Q: What is the target, and where does the binder sit?

A: It is ribosome-binding factor A from Akkermansiaceae. The site spans a largely hydrophobic patch of strands, neighboring helices with charged and nonpolar side chains, and nearby loops. All structures and binding effects here are predicted by a model, not measured in a laboratory.

Q: The target sequence is: MSARRLDKVNELMRREISSVIQKEFDWHGTIISVLEVSITEDLKEGKVWIGIVGAMPPAQVIEKLNKNRGLIQSIVSKRVVLRCTPRLNFLYDDSARRGVDLVNLIDDIDKNLPKAPPAPEGEEDIFR

The starting 64-residue minibinder is: PKLNYSQMVNAIEIAYLRHRDDLERFELVVEQLLELADFKSEREERRVEEMIEDRIEEIKERNQ

Predicted structure:
Amino acid sequence: MSARRLDKVNELMRREISSVIQKEFDWHGTIISVLEVSITEDLKEGKVWIGIVGAMPPAQVIEKLNKNRGLIQSIVSKRVVLRCTPRLNFLYDDSARRGVDLVNLIDDIDKNLPKAPPAPEGEEDIFR
Amino acid sequence: PKLNYSQMVNAIEIAYLRHRDDLERFELVVEQLLELADFKSEREERRVEEMIEDRIEEIKERNQ
């Protein structure tokens, strides 16, 4: 399989795996991100790197995802049709936490950005 | 601090979840994040840029 075609497979898989993780599981405020998907050229295996921000311990998140690998693979295979269904291995990517607190970094960025002219005191439902 | 590829992806996802109702704010935060990026290759940079474009489209669709 060409590198460009494999990259398209990786991107499609990333999107659908992310959707399944969000729709089929309740993470109760812990942020789960799919950082990268890497499917082998023979389409038999895939690595899924997971970023985790929140109270749930990373080991628990990864264990839950891998325990439910069959369900995730079943749903994804119906949406991304490949010659065979890759066996997914969910992995925690610790590099996002290493040496940098991304939540605090983004808080600092938000503090230093120009604010819109004050929309002030109204508290609005963010799902409008 | 400089951010590698994995940190950039995580940071963009955090920014998206915080600002998915405010495209202008999302774009400002991501612009600042990109100033901190330290990619090892053009391929990493392109993938992050594609992710940002995808998140922008998702915000636009959610706010319709």
């Amino acid at each position: 399989m060409s590198a460009r075609r494999l990259d398209k497979v990786n991107e499609l898989m990333r999107r659908e795996i992310s959707s399944v993780i969000q729709k089929e599981f309740d993470w109760h405020g812990t942020i789960i991100s799919v950082l990268e998907v890497s499917i082998t050229e023979d389409l038999k295996e895939g690595k899924v790197w997971i970023g985790i921000v929140g109270a749930m311990p990373p080991a628990q998140v990864i264990e839950k995802l891998n325990k439910n690998r069959g369900l995730i693979q079943s749903i994804v295979s119906k949406r991304v049709v490949l010659r065979c269904t890759p066996r997914l291995n969910f992995l925690y990517d610790d590099s996002a936490r290493r040496g940098v607190d991304l939540v605090n970094l983004i808080d600092d960025i938000d503090k230093n950005l120009p604010k819109a002219p004050p929309a002030p005191e109204g508290e609005e439902d963010i799902f409008r | 601090p400089k951010l590698n590829y994995s940190q950039m992806v995580n940071a963009i996802e955090i920014a998206y979840l915080r600002h998915r109702d405010d495209l202008e704010r999302f774009e400002l935060v991501v612009e600042q994040l990109l100033e901190l990026a330290d990619f090892k290759s053009e391929r990493e940079e392109r993938r992050v840029e594609e992710m940002i474009e995808d998140r922008i489209e998702e915000i636009k669709e959610r706010n319709q």

Binder loop residue D21 has no steady contact, while L33 in helix 2 rests on target I109. Say we introduce D21P+L33V. Gain, loss, or no real change?

A: No real change is predicted, so the start remains the running best. P21 makes no steady contact either, and V33 only grazes target I106 and I109. A smaller hydrophobic side chain seems tolerable there.

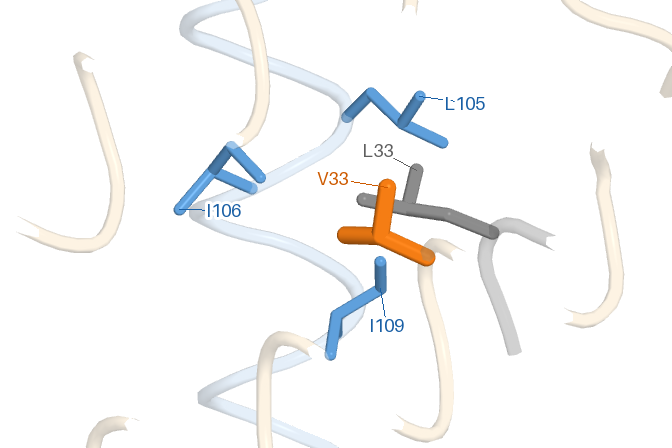
L33V is shown with the old side chain gray, the new one orange, and target L105, I106 and I109 blue. Dashes in these pictures mark polar contacts in a single prediction; some don't hold up in repeat predictions, and the text doesn't count them.

Q: Binder Q7 touches target A96 and hydrogen-bonds to the R98 backbone; binder Q32 meets target I109 and L113. What is the impact of Q7W+Q32W?

A: Predicted binding strength decreases, and the pair is dropped. The variant cannot be placed confidently, so contacts offer no explanation, though either tryptophan may be too bulky.

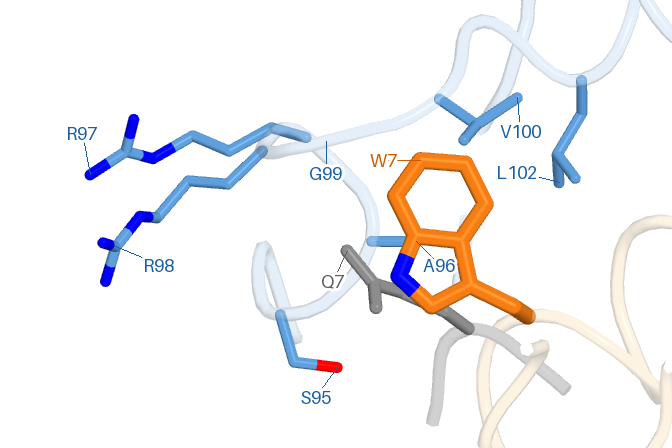
Q7W is shown near target A96, R98 and V100.

Q: Binder Y5, in helix 1, brushes target L35 and E36. Does Y5S make a weaker binder?

A: Yes, weaker in the prediction, so tyrosine stays. Serine has no steady contact, probably because it is too short to reach.

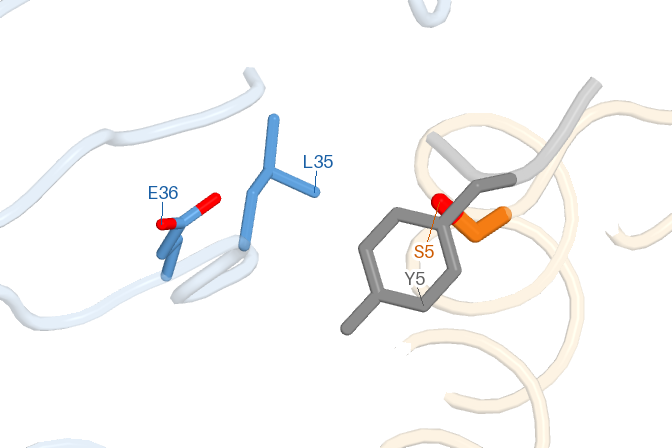
Y5S is shown beside target L35 and E36.

Q: In binder helix 2, R25 salt-bridges target D110, touches L113, and hydrogen-bonds to the D110 and P114 backbones. Would R25N mature affinity?

A: No, predicted affinity stays flat, and R25 remains. Asparagine still touches target L113 and bonds to the K115 backbone, while binder R18 picks up a salt bridge to target D110. These replacements may offset the losses.

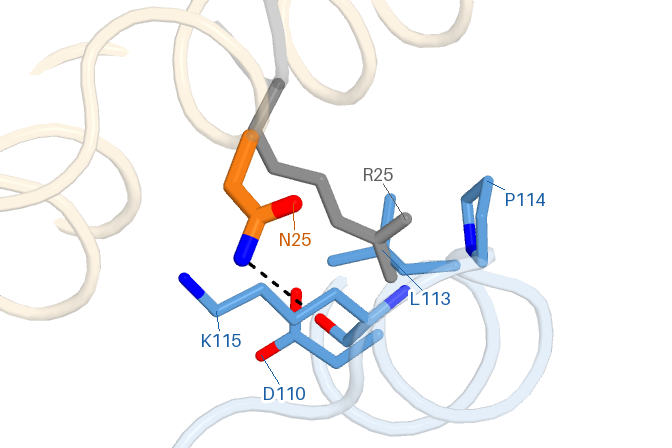
R25N is shown with target D110, L113, P114 and K115.

Q: Binder V29, on the same helix, lies against target I109. With V29I, is there a gain, a loss, or no real change?

A: No real change in modelled binding, so valine stays. Isoleucine also reaches target L113, but that extra nonpolar contact apparently adds little.

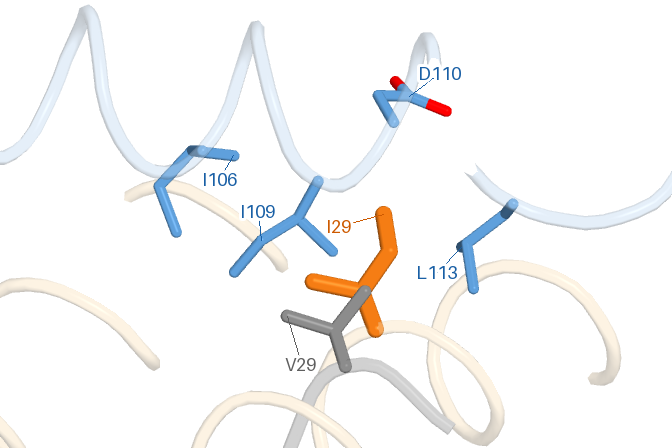
V29I is shown near target I106, I109 and L113.

Q: Binder S6, in helix 1, skims target L35, D93 and S95; binder R55, in helix 3, has no steady contact. How does S6A+R55F affect binding?

A: Predicted binding strength increases greatly, making this the running best. A6 additionally brushes target A96, and F55 grazes target I31. Binder A11 gains target L102, and binder E13 gains target I31 and takes over binder N10's hydrogen bond to target S33. Binder D54 loses its salt bridge to target R15. Less polar side chains may suit this surface, but the two mutations' shares are unresolved.

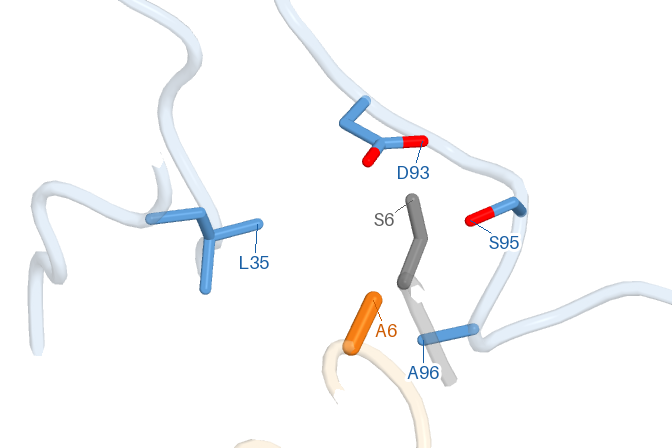
S6A is shown with target L35, D93, S95 and A96.

Q: Binder A11 touches target L102. In binder helix 3, R47 salt-bridges target E11 and E36, bonds to the L35 backbone, and lies against the like-charged R14. Does A11I+R47K weaken binding?

A: Yes, it is predicted to be far weaker, and neither is kept. I11 adds target L105 and I106, but K47 retains only the E36 bridge. Lysine may be unable to match arginine's spread of bonds, or isoleucine may crowd the interface.

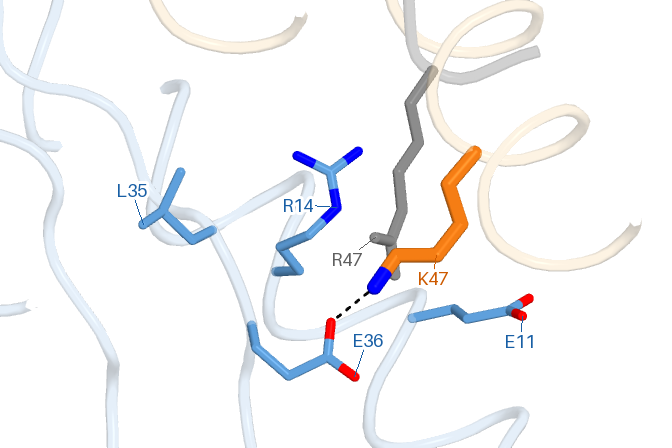
R47K is shown with target E11, R14, L35 and E36.

Q: Binder H19, in helix 1, hydrogen-bonds to target D110. Would H19Y count as affinity-maturing?

A: Yes, predicted affinity improves, and Y19 joins the running best. Tyrosine keeps the hydrogen bond and also leans against D110, so its larger ring probably fits more snugly.

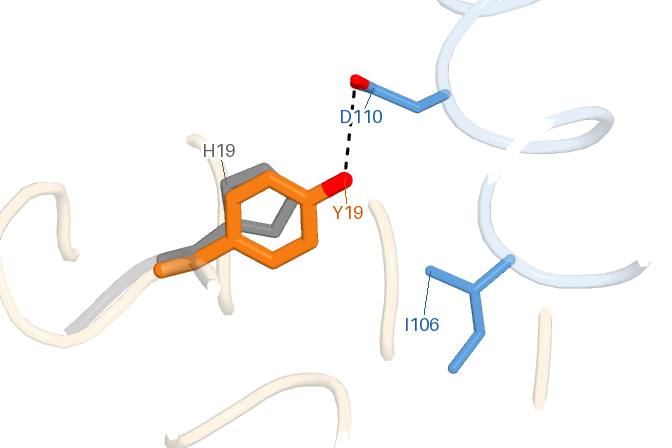
H19Y is shown beside target I106 and D110.

Q: Binder E13 touches target I31 and V53 and bonds to S33; binder L33 contacts target I106 and I109. Say we make E13Q+L33S. Gain, loss, or neither?

A: A large predicted loss, so both are discarded. Q13 contacts target I31, S33 and the I32 backbone but leaves V53. The binder's new serine scarcely reaches target I106 and I109. Lost hydrophobic packing is a plausible cause, though neither mutation is isolated.

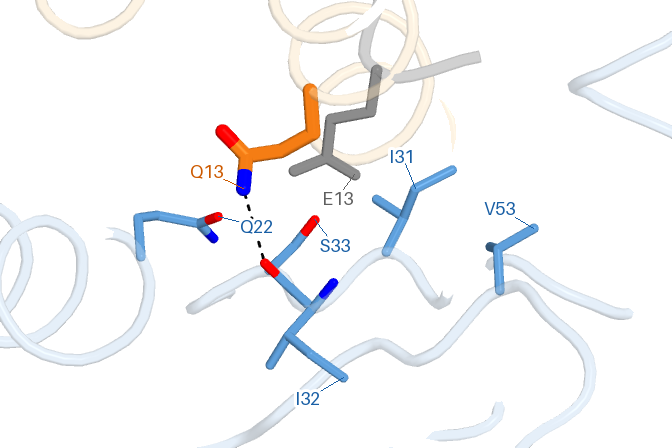
E13Q is shown with target I31, I32, S33 and V53.

Q: Binder Y19 rests on target D110 and hydrogen-bonds to it. What does Y19V do to binding strength?

A: It decreases sharply in the prediction, so Y19 stays. No reliable pose emerges to explain why, though valine lacks the reach and hydrogen-bonding side chain of histidine or tyrosine.

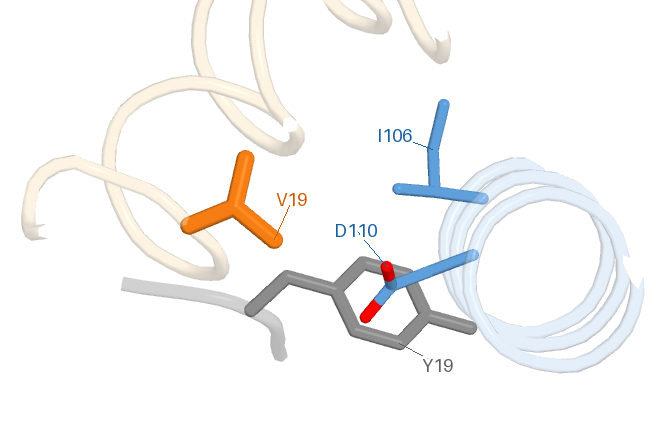
Y19V is shown near target I106 and D110.

Q: Binder N10, in helix 1, sits against target V53 and A96. Does N10F make a weaker binder?

A: Yes, weaker as modelled, and it is dropped. Phenylalanine adds target I31, S33, G51 and I52, yet binder A11, E13 and Y16 lose target L102, V53 and I31, respectively. The ring may displace its neighbors.

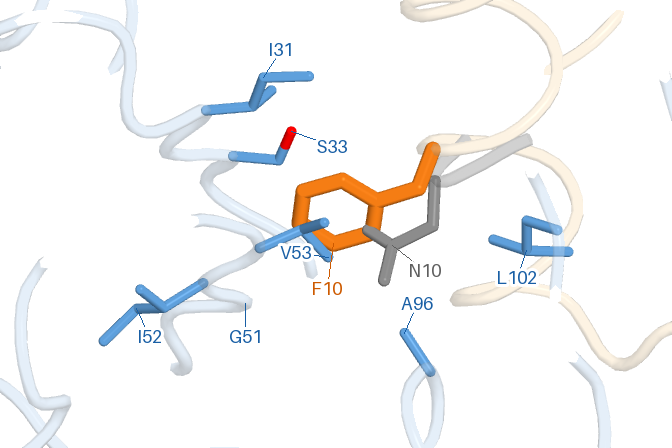
N10F is shown among target I31, S33, V53 and A96.

Q: Starting again from N10 against target V53 and A96, would N10M mature affinity?

A: No, it erodes predicted affinity, so N10 remains. Methionine reaches the same residues as phenylalanine, and binder A11 and E13 again lose packing. Even a flexible large side chain seems too much here.

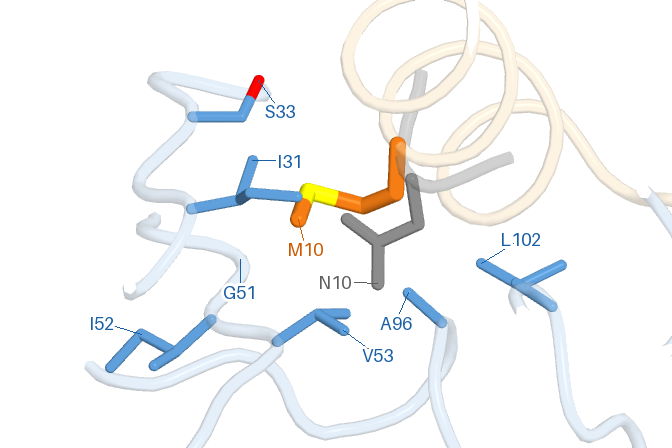
N10M is shown among target I31, S33, V53 and A96.

Q: Binder L17, in helix 1, lies on target I31. Does L17E bring a gain, a loss, or no real change?

A: A large predicted loss, and leucine stays. Glutamate still touches I31, but binder E13 loses its bond to target S33 and its contact with V53. Putting a charge against a hydrophobic patch is probably costly.

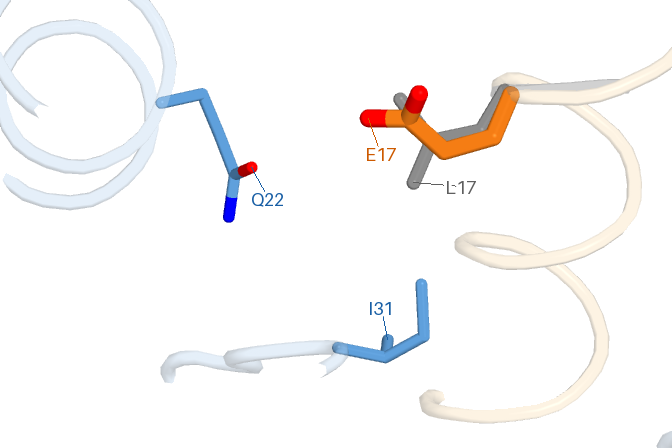
L17E is shown near target Q22 and I31, with the old binder laid onto the new pose.

Q: Binder F55 only grazes target I31. What is the impact of F55S?

A: Computed binding strength decreases greatly, so F55 is retained. Serine makes no steady contact, binder A11 loses target L102, and the bond to target S33 passes from binder E13 back to N10. This partly reverses the changes seen with S6A+R55F, suggesting that the ring helps seat the binder.

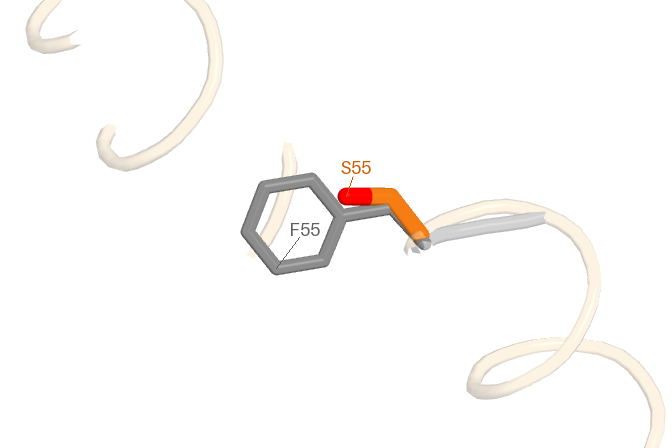
F55S is shown with the old binder laid onto the new pose and no target residue close enough to draw.

Q: Binder R25 engages target D110, L113 and P114, while binder R47 engages target E11, R14, L35 and E36. Does R25V+R47Y weaken binding?

A: Yes, predicted binding is far weaker, and both arginines stay. V25 merely brushes target L113, and Y47 contacts only target R14. Both positions lose their salt bridges and backbone bonds. Since R25N is tolerated, position 47 is suspect, but valine also lacks asparagine's hydrogen bond.

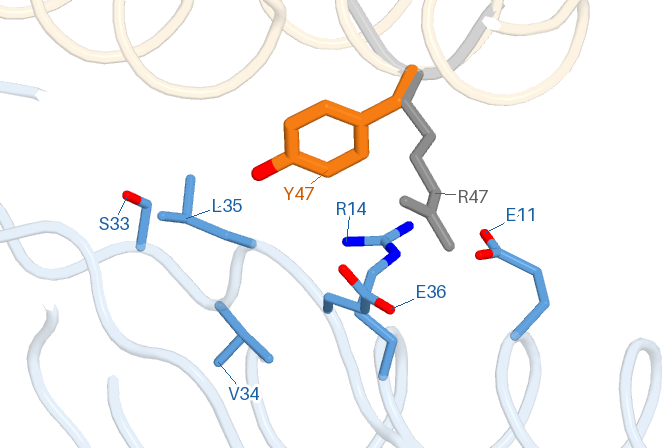
R47Y is shown with target E11, R14, L35 and E36.

Q: Binder E13 still touches target I31 and V53 and bonds to S33. Would E13A be affinity-maturing?

A: Yes, it raises predicted affinity and becomes the running best. Alanine keeps both nonpolar contacts without the hydrogen bond, and binder L17 now reaches target V53. Removing charge and bulk probably lets the helix settle onto the strands.

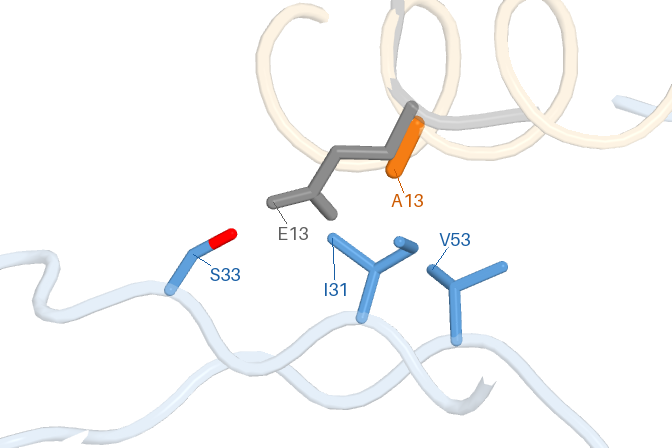
E13A is shown beside target I31, S33 and V53.

Q: Binder Y5 now rests on target L35 and hydrogen-bonds to its backbone. Say we introduce Y5L. Gain, loss, or no real change?

A: A predicted loss, so Y5 stays. Leucine makes no steady contact, and binder Q7 loses its bond to the target R98 backbone. As with serine, tyrosine's combination of reach and hydroxyl appears to be missed.

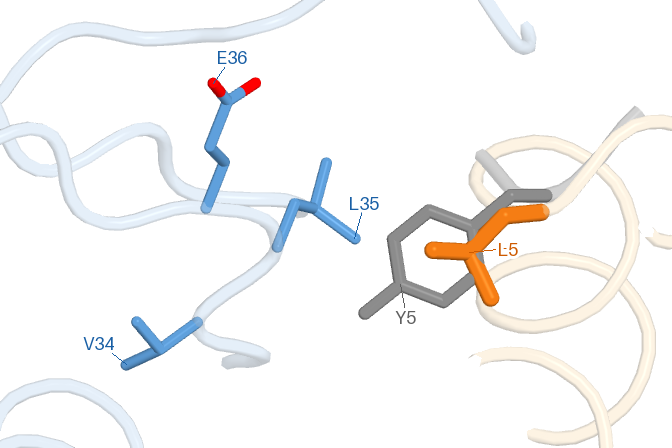
Y5L is shown near target V34, L35 and E36.

Q: Which design is best overall?

A: The one carrying S6A+E13A+H19Y+R55F, which has a confidently modelled interface and is predicted to bind far better than the start.

Its sequence is: PKLNYAQMVNAIAIAYLRYRDDLERFELVVEQLLELADFKSEREERRVEEMIEDFIEEIKERNQ

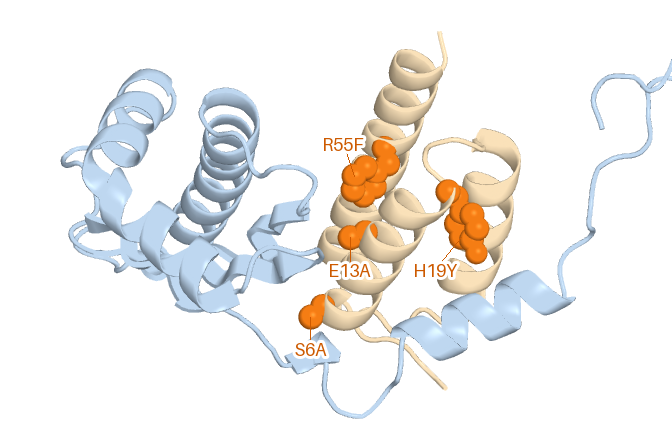
The final complex is shown with the target pale blue, the binder pale orange, and side chains that differ from the start as orange spheres.

Q: What does this target want from a binder?

A: The predictions favor nonpolar side chains over target I31 and V53, supplied by binder A13, I14, L17 and F55, with a modestly sized N10 alongside. Binder I14, L33 and L36 cover the target helix bearing L102, L105, I106 and I109.

Around that core, they favor long side chains that form polar bonds: binder Y5 to the target L35 backbone, binder Y19 to target D110, and probably binder R47 to target E11 and E36. Binder positions 25, 29 and 33 tolerate asparagine, isoleucine and valine, respectively, without clear benefit.

They disfavor bulk at binder position 10, a negative charge at 17, and the smaller replacements tried for the rings at 5, 19 and 55. Paired tryptophans at 7 and 32 also fare poorly. Extra contacts at one position are no guarantee of better predicted binding, especially when its neighbors lose theirs.